Biochemist: The target is a STAS/SEC14 domain-containing protein from Cytophagales.

Its sequence is: MILLEKSKGVLEYDESTPCVIGRFTGFMKSDEFRAFLLKGLEYCIQYKPEGKDIMWLADTRSHSVQQKEDTDWVATHWNPKALEAGIRYVAFIVPENVFGEMAVKNYMNQSTKYGGKTLHIGMFSTANQAKEWFKKEAKVEV

The starting minibinder is: MSEKDKKLAKFLKDQLVVIGIMLSIFGGDPLKDPKADSLNARRYYQLSAQRDELMVELNKLEQ

Structure prediction before any mutation:
């Protein structure tokens, strides 16, 4: 289900997972990028089932290179806000050729901690791989 | 720009996007947060250096 459609990005909801999907389709200025991510978080909160997890799924296959200040902002503002809101699972769809290059470094499953809470992060070449990862991981979490 | 250069530029851009994702995981610039975890600070500096190197190579192709 399309939640929001803009020229540089699309927000979608997949009830069957459940997840909110953020598709990056062009270059966003810092204010646009940050607003898009915050809106995606708002939809995650809105659609989060009671007592169950929802995944944020970022499709970055057509994403432009972002400024380092914006990646720092994600780490210091967006991630903590997502954890505070009850989001525990974040997945990225990345180009398959880069995924192959990065496999040596084992970046597929990462986690980071903010004040004793853990954000689980996965990188995948397809949306289906990300959704299967989430369903497996969320069923194990209590 | 040649077809070879276009393919290399796309490959560099794709790597830079993934590096940006990893930088977003490790908690931002440790110089701006003295309480940052030392392992995450090491990972951040390694990725930031790799980003800077790839940006130089990309700029050469596009200029």
């Amino acid at each position: 289900m399309i939640l929001l459609e803009k020229s540089k990005g699309v927000l979608e909801y997949d009830e069957s997972t459940p997840c909110v999907i953020g598709r990056f389709t062009g270059f966003m200025k810092s204010d646009e990028f940050r607003a898009f991510l915050l809106k995606g978080l708002e939809y995650c909160i809105q659609y989060k089932p009671e007592g169950k997890d929802i995944m944020w799924l970022a499709d970055t296959r057509s994403h432009s290179v972002q400024q380092k200040e914006d990646t720092d902002w994600v780490a210091t503002h967006w991630n903590p806000k997502a954890l505070e809101a009850g989001i525990r699972y974040v997945a990225f769809i990345v180009p398959e050729n880069v995924f192959g290059e990065m496999a040596v470094k084992n970046y597929m499953n990462q986690s980071t901690k903010y004040g004793g809470k853990t954000l689980h992060i996965g990188m995948f070449s397809t949306a289906n791989q990300a959704k299967e990862w989430f369903k497996k991981e969320a069923k194990v979490e209590v | 720009m040649s077809e070879k250069d276009k393919k290399l530029a796309k490959f560099l851009k794709d790597q830079l996007v993934v590096i940006g994702i990893m930088l977003s995981i490790f908690g931002g610039d440790p110089l701006k947060d003295p309480k940052a975890d030392s392992l995450n600070a090491r990972r951040y500096y390694q990725l930031s250096a790799q980003r800077d190197e790839l940006m130089v190579e990309l700029n050469k192709l596009e200029q």

Structural biologist: All structures and outcomes here come from computation, not from measurement.

Biochemist: The first variant has Q15N and R51Q. Binder Gln15 grazes target Val98, and binder Arg51 hydrogen-bonds to the backbone of target Gln66. Could these substitutions cost the binder some grip?

Structural biologist: Yes, the predicted grip loosens. Asn15 rests against target Val98, but Gln51 only skims target Gln66 and Lys68. Glutamine may be too short to keep the backbone bond, though either substitution could be responsible.

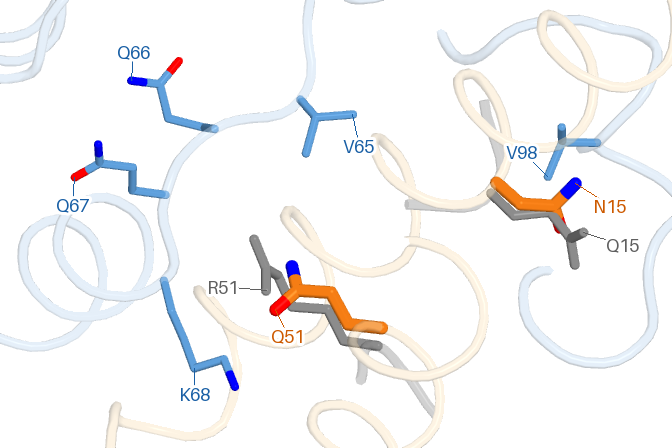
Q15N and R51Q near target Gln66, Lys68 and Val98, with old side chains gray, new ones orange and target residues blue. These views use one predicted model apiece and draw its polar contacts as dashes; the discussion ignores those that don't recur across predictions.

Biochemist: In the binder's first helix, Leu16 lies against target Val65 and Val17 against target His63. Do L16A and V17I make a better or a worse binder?

Structural biologist: A worse one, by prediction. Ala16 still meets target Val65, and Ile17 spreads over target His63, Ser64 and Val65. Contacts shift elsewhere: target Lys68 gains binder Asp29 and Tyr44 as partners but loses its bond to binder Ser48. The added contacts may not repay the loss of leucine's bulk.

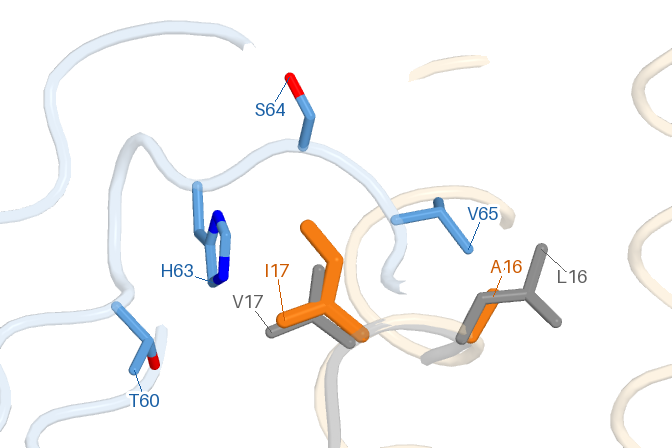
L16A and V17I beside target His63, Ser64 and Val65.

Biochemist: Binder Ile21 nestles against target Thr60, Phe92 and Met123. Binder Ser24 touches target Thr71 and Val74, with a backbone hydrogen bond to Asn79. Does the version with I21V and S24E beat the best design so far?

Structural biologist: No, it is predicted to be far poorer. It cannot be placed reliably on the target, so its contacts are unknown. Plausibly a long, charged glutamate does not fit serine's space, while valine fills less of a hydrophobic patch.

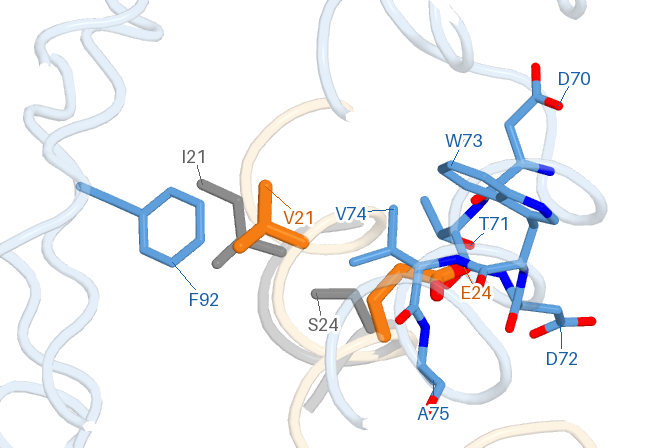
I21V and S24E laid onto the earlier design's pose, near target Thr71, Val74 and Phe92.

Biochemist: How would you classify L16I alone, at the binder leucine touching target Val65: affinity-enhancing, affinity-reducing or neutral?

Structural biologist: Affinity-reducing, as modelled. Ile16 keeps that contact, and binder Val17 joins it. Leucine and isoleucine are equal in size, so shape probably matters: isoleucine branches next to the backbone, which suits a helix less well.

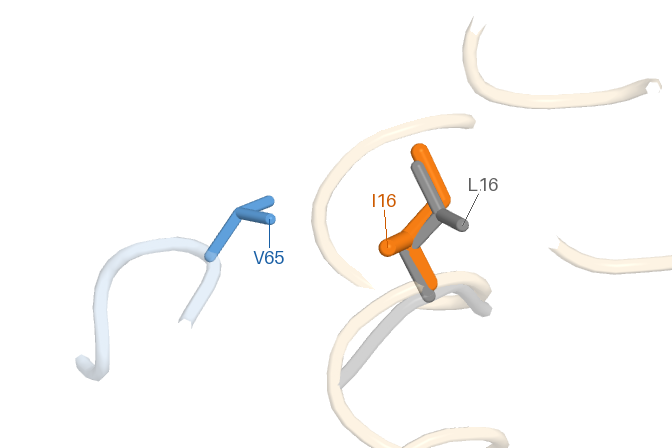
L16I beside target Val65.

Biochemist: Binder Gly27 brushes target Ala75 and Thr76, and binder Arg51 has its bond to target Gln66. Is G27W with R51D predicted to be an improvement?

Structural biologist: No, a step backward. Trp27 reaches target Tyr114, and Asp51 lies against target Lys68 without the Gln66 bond. Losing that bond may again be costly, although the bulky tryptophan could share the blame.

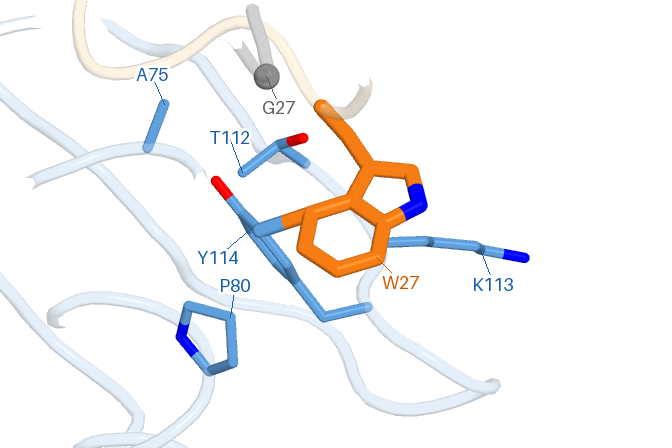
G27W near target Ala75, Pro80 and Tyr114.

Biochemist: In the binder's second helix, Ser48 hydrogen-bonds to target Lys68, a turn away from Arg51 and its bond to target Gln66. Could S48H with R51Q weaken the hold?

Structural biologist: Yes, the computed hold weakens. Both new side chains lean on target Lys68, but both hydrogen bonds vanish, and binder Lys13 leaves target Val65. Simple contact seems a poor replacement for those polar links.

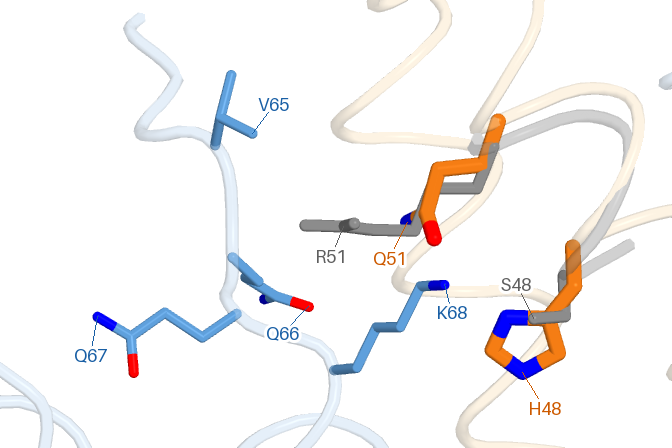
S48H and R51Q near target Gln66 and Lys68.

Biochemist: Binder Gly27 only just reaches target Ala75 and Thr76, as binder Met55 does target Val65. Is the binder better or worse with G27R and M55A?

Structural biologist: Far worse in the prediction, with no dependable bound arrangement to inspect. Position 27 may need to stay small, or methionine may support the binder's fold. The starting sequence remains the best design so far.

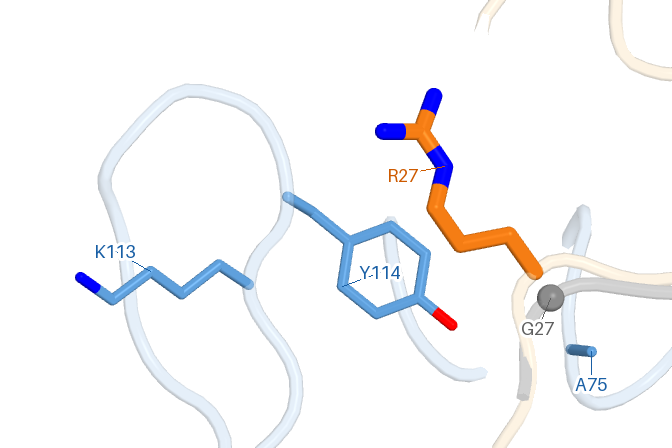
G27R near target Ala75, Lys113 and Tyr114.

Biochemist: Neither Leu8, in the binder's first helix, nor Asp37, in its loop, holds a steady target contact. Is the version with L8R and D37N the better binder?

Structural biologist: Yes, it is predicted to be, and both substitutions carry forward. The new residues make no lasting target contact either, so contacts do not explain the gain. A change in overall charge or loop behavior is one possibility.

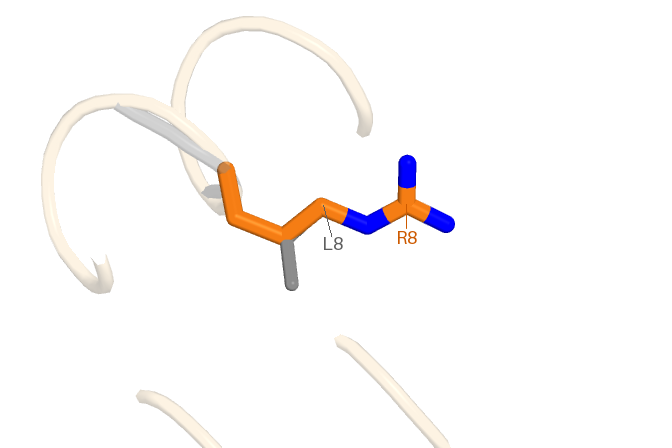
L8R, with no target residue close enough to draw.

Biochemist: Binder Tyr44 lies against target Lys68 and Asp72 and hydrogen-bonds to the latter. Does Y44S raise affinity, lower it or leave it alone?

Structural biologist: It lowers the predicted affinity. Ser44 has no consistent contact with the target, and binder Ser48 loses its bond to target Lys68. Serine keeps a hydroxyl but apparently needs the ring's reach to put it to use.

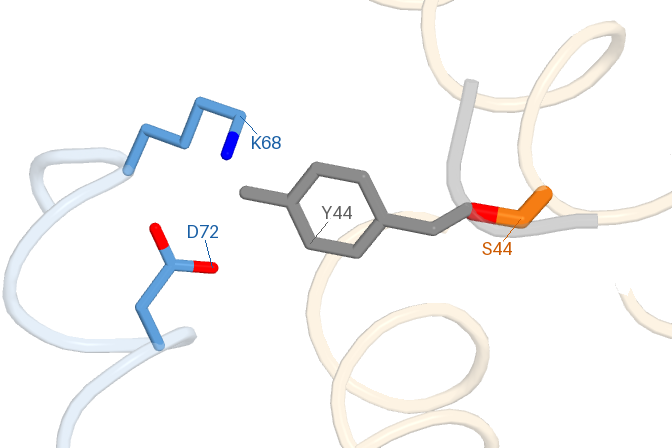
Y44S with target Lys68 and Asp72.

Biochemist: Binder Ile25 touches target Ile121, while binder Arg51 bonds to target Gln66 and now also rests on Lys68. Would I25F with R51S improve on the best design so far?

Structural biologist: No, the prediction is a setback. Phe25 meets target Asn79, Phe92 and Ile121, with a backbone bond to Thr112, but Ser51 hardly reaches target Lys68. Losing arginine's contacts may outweigh whatever the ring adds.

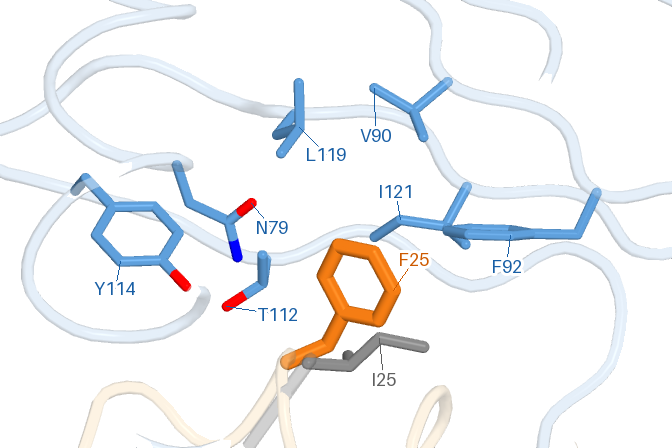
I25F among target Asn79, Phe92, Thr112 and Ile121.

Biochemist: Pro30, late in the binder's first helix, has no stable contact with the target. Could P30V loosen the grip?

Structural biologist: No, the modelled grip tightens, and Val30 is kept. It makes no steady contact itself, but binder Phe11 now settles on target Glu101, and binder Gln15 and Ile19 on target Met102. Proline cannot donate a backbone hydrogen bond, so replacing it may let the helix seat better.

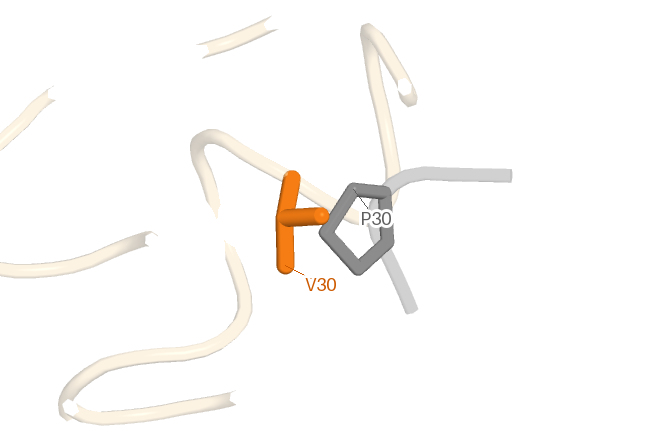
P30V, with no target residue near enough to show.

Biochemist: Binder Leu16 rests on target Val65, and binder Asn40 grazes target Ser111. Do L16I and N40L leave the binder better or worse?

Structural biologist: Worse, as computed. Ile16 stays on Val65, while Leu40 has no steady partner. Binder Tyr44 replaces Ser48 in bonding to target Lys68, binder Phe11 leaves target Glu101, and binder Arg43 loses a bond to target Gln110. L16I is already unfavorable alone, so the part N40L plays is unclear.

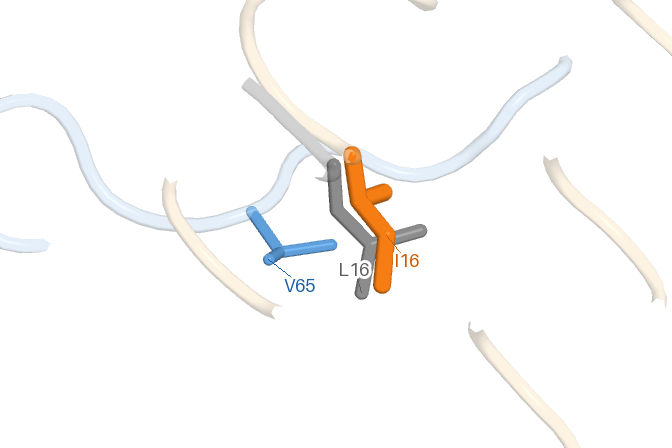
L16I next to target Val65.

Biochemist: Binder Arg43 lies on target Tyr107 and hydrogen-bonds to Gln110, and binder Tyr44 bonds to target Asp72. Does a version with R43S and Y44R bind better than the best design so far?

Structural biologist: No, it is expected to bind far more poorly. Arg44 forms a salt bridge with target Asp72, but Ser43 only brushes target Tyr107. The new charge pair probably cannot make up for the lost packing and hydrogen bonding.

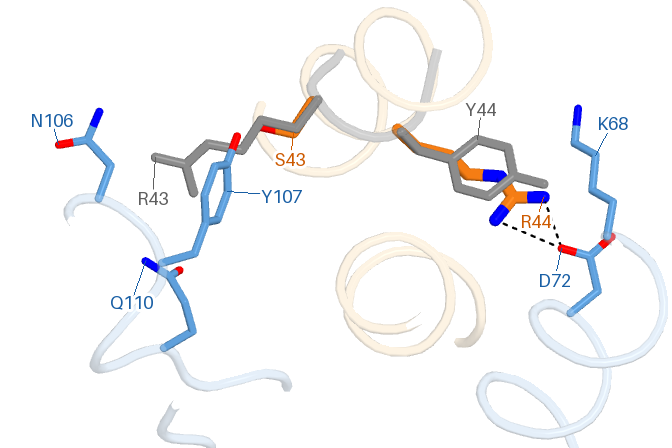
R43S and Y44R near target Asp72, Tyr107 and Gln110.

Biochemist: Binder Arg8 has no regular target partner, and binder Phe11 sits against target Glu101. Is R8I with F11Q enhancing, reducing or neutral for affinity?

Structural biologist: Neutral in the prediction, so neither is adopted. Gln11 scarcely meets target Glu101, but binder Gln15 gains a hydrogen bond to it, which may offset the lost ring contact.

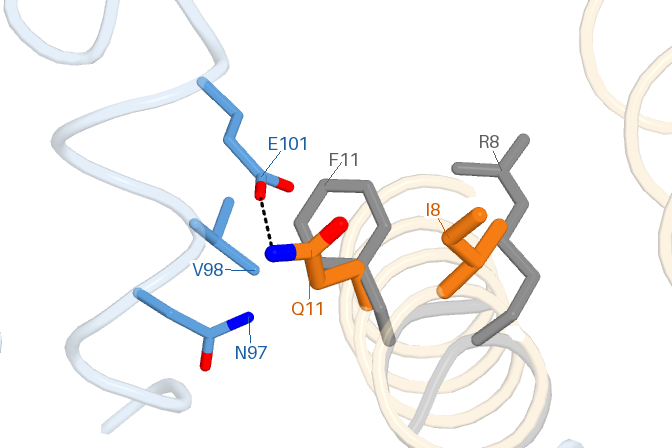
R8I and F11Q with target Asn97, Val98 and Glu101.

Biochemist: Binder Leu23 presses against target Lys68, and binder Phe26 against target Tyr107 and Gln110. Are L23E and F26W together predicted to be an advance?

Structural biologist: No, a large step backward. Glu23 makes a salt bridge with Lys68, and Trp26 keeps the same partners. New hydrogen bonds appear elsewhere, but binder Phe11, Gln15 and Ile19 lose their packing against target Glu101 and Met102. The added charge or the larger ring may shift the helix off that patch.

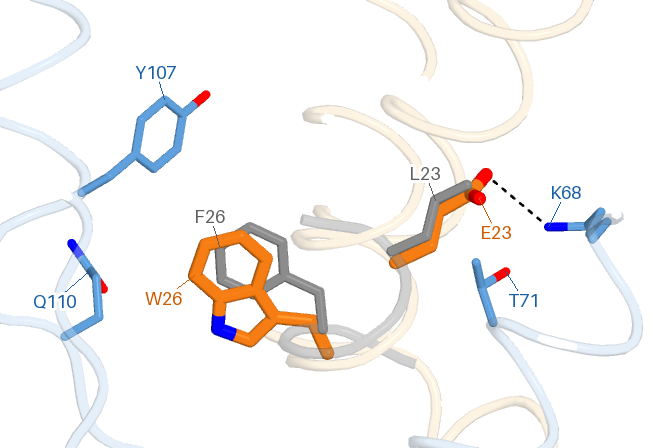
L23E and F26W near target Lys68, Tyr107 and Gln110.

Biochemist: Binder Gly27 skims target Ala75, and binder Leu31 touches target Asp72 and Thr76. Could G27L with L31F cost some grip?

Structural biologist: Yes, the predicted grip loosens greatly. Leu27 now contacts target Asp72 and Ala75, while Phe31 keeps only Thr76. A side chain at 27 may crowd this target helix, which would also fit the tryptophan and arginine variants, though each includes another substitution.

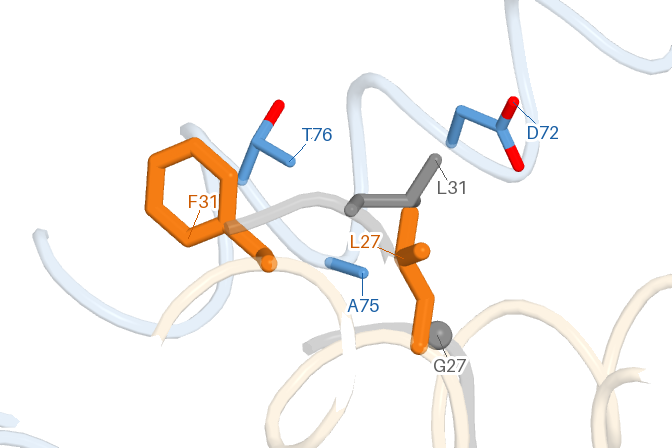
G27L and L31F beside target Asp72, Ala75 and Thr76.

Biochemist: Ala41 and Tyr45, in the binder's second helix, make no persistent target contact. Do A41S and Y45R give a better or a worse binder?

Structural biologist: A better binder, by prediction, and both are kept. Neither Ser41 nor Arg45 steadily engages the target, so the contacts offer no explanation. More polar residues might simply suit this side of the helix.

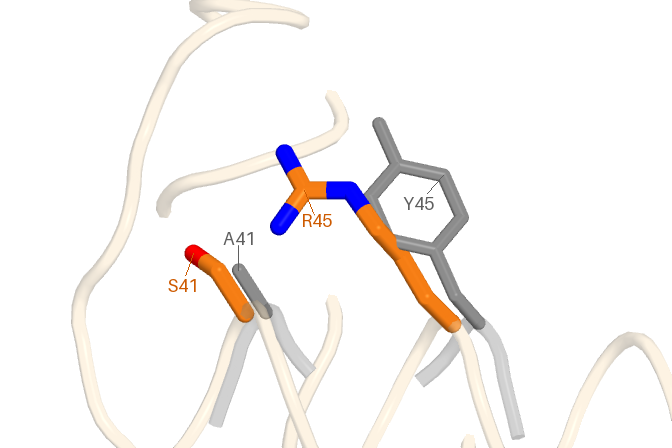
A41S and Y45R, with no target residue within drawing distance.

Biochemist: Which design is best overall?

Structural biologist: The one carrying L8R, P30V, D37N, A41S and Y45R. It is predicted to be far better than the start, with a confidently modelled interface.

Its sequence is: MSEKDKKRAKFLKDQLVVIGIMLSIFGGDVLKDPKANSLNSRRYRQLSAQRDELMVELNKLEQ

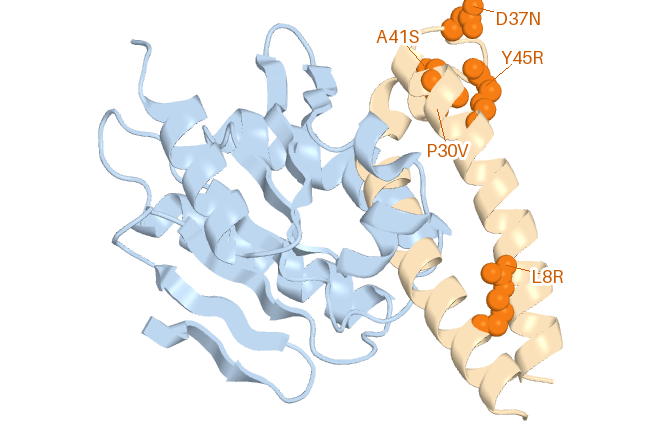
The final complex, with the target pale blue, the binder pale orange and side chains that differ from the start as orange spheres.

Biochemist: So what does this target want from a binder?

Structural biologist: The predictions favor a largely hydrophobic face on the first helix. Binder Leu16 and Val17 cover target Val65, Val18 meets target Val94 and Val98, and Ile19 meets target Met102. Binder Ile21, Met22, Ile25 and Phe26 fit against target Phe92, Met123, Ile121 and Tyr107. Binder Leu23 and Leu31 rest on the target helix running from Lys68 to Thr76, where small binder residues, Ser24 and Gly27, appear preferred.

From the second helix, they favor hydrogen-bonding side chains with enough reach: Asn40 to target Ser111, Arg43 to target Gln110, Tyr44 to target Asp72, Ser48 to target Lys68 and Arg51 to target Gln66.

They disfavor isoleucine at binder position 16 and serine at 44. Paired substitutions also argue, less directly, against shortening Arg43 or Arg51, enlarging Gly27, or placing glutamate at 23 or 24, and a new salt bridge is no guarantee of improvement. Every predicted gain comes from keeping the contact residues and changing positions without steady target contact, most clearly by replacing the helix's Pro30 with valine.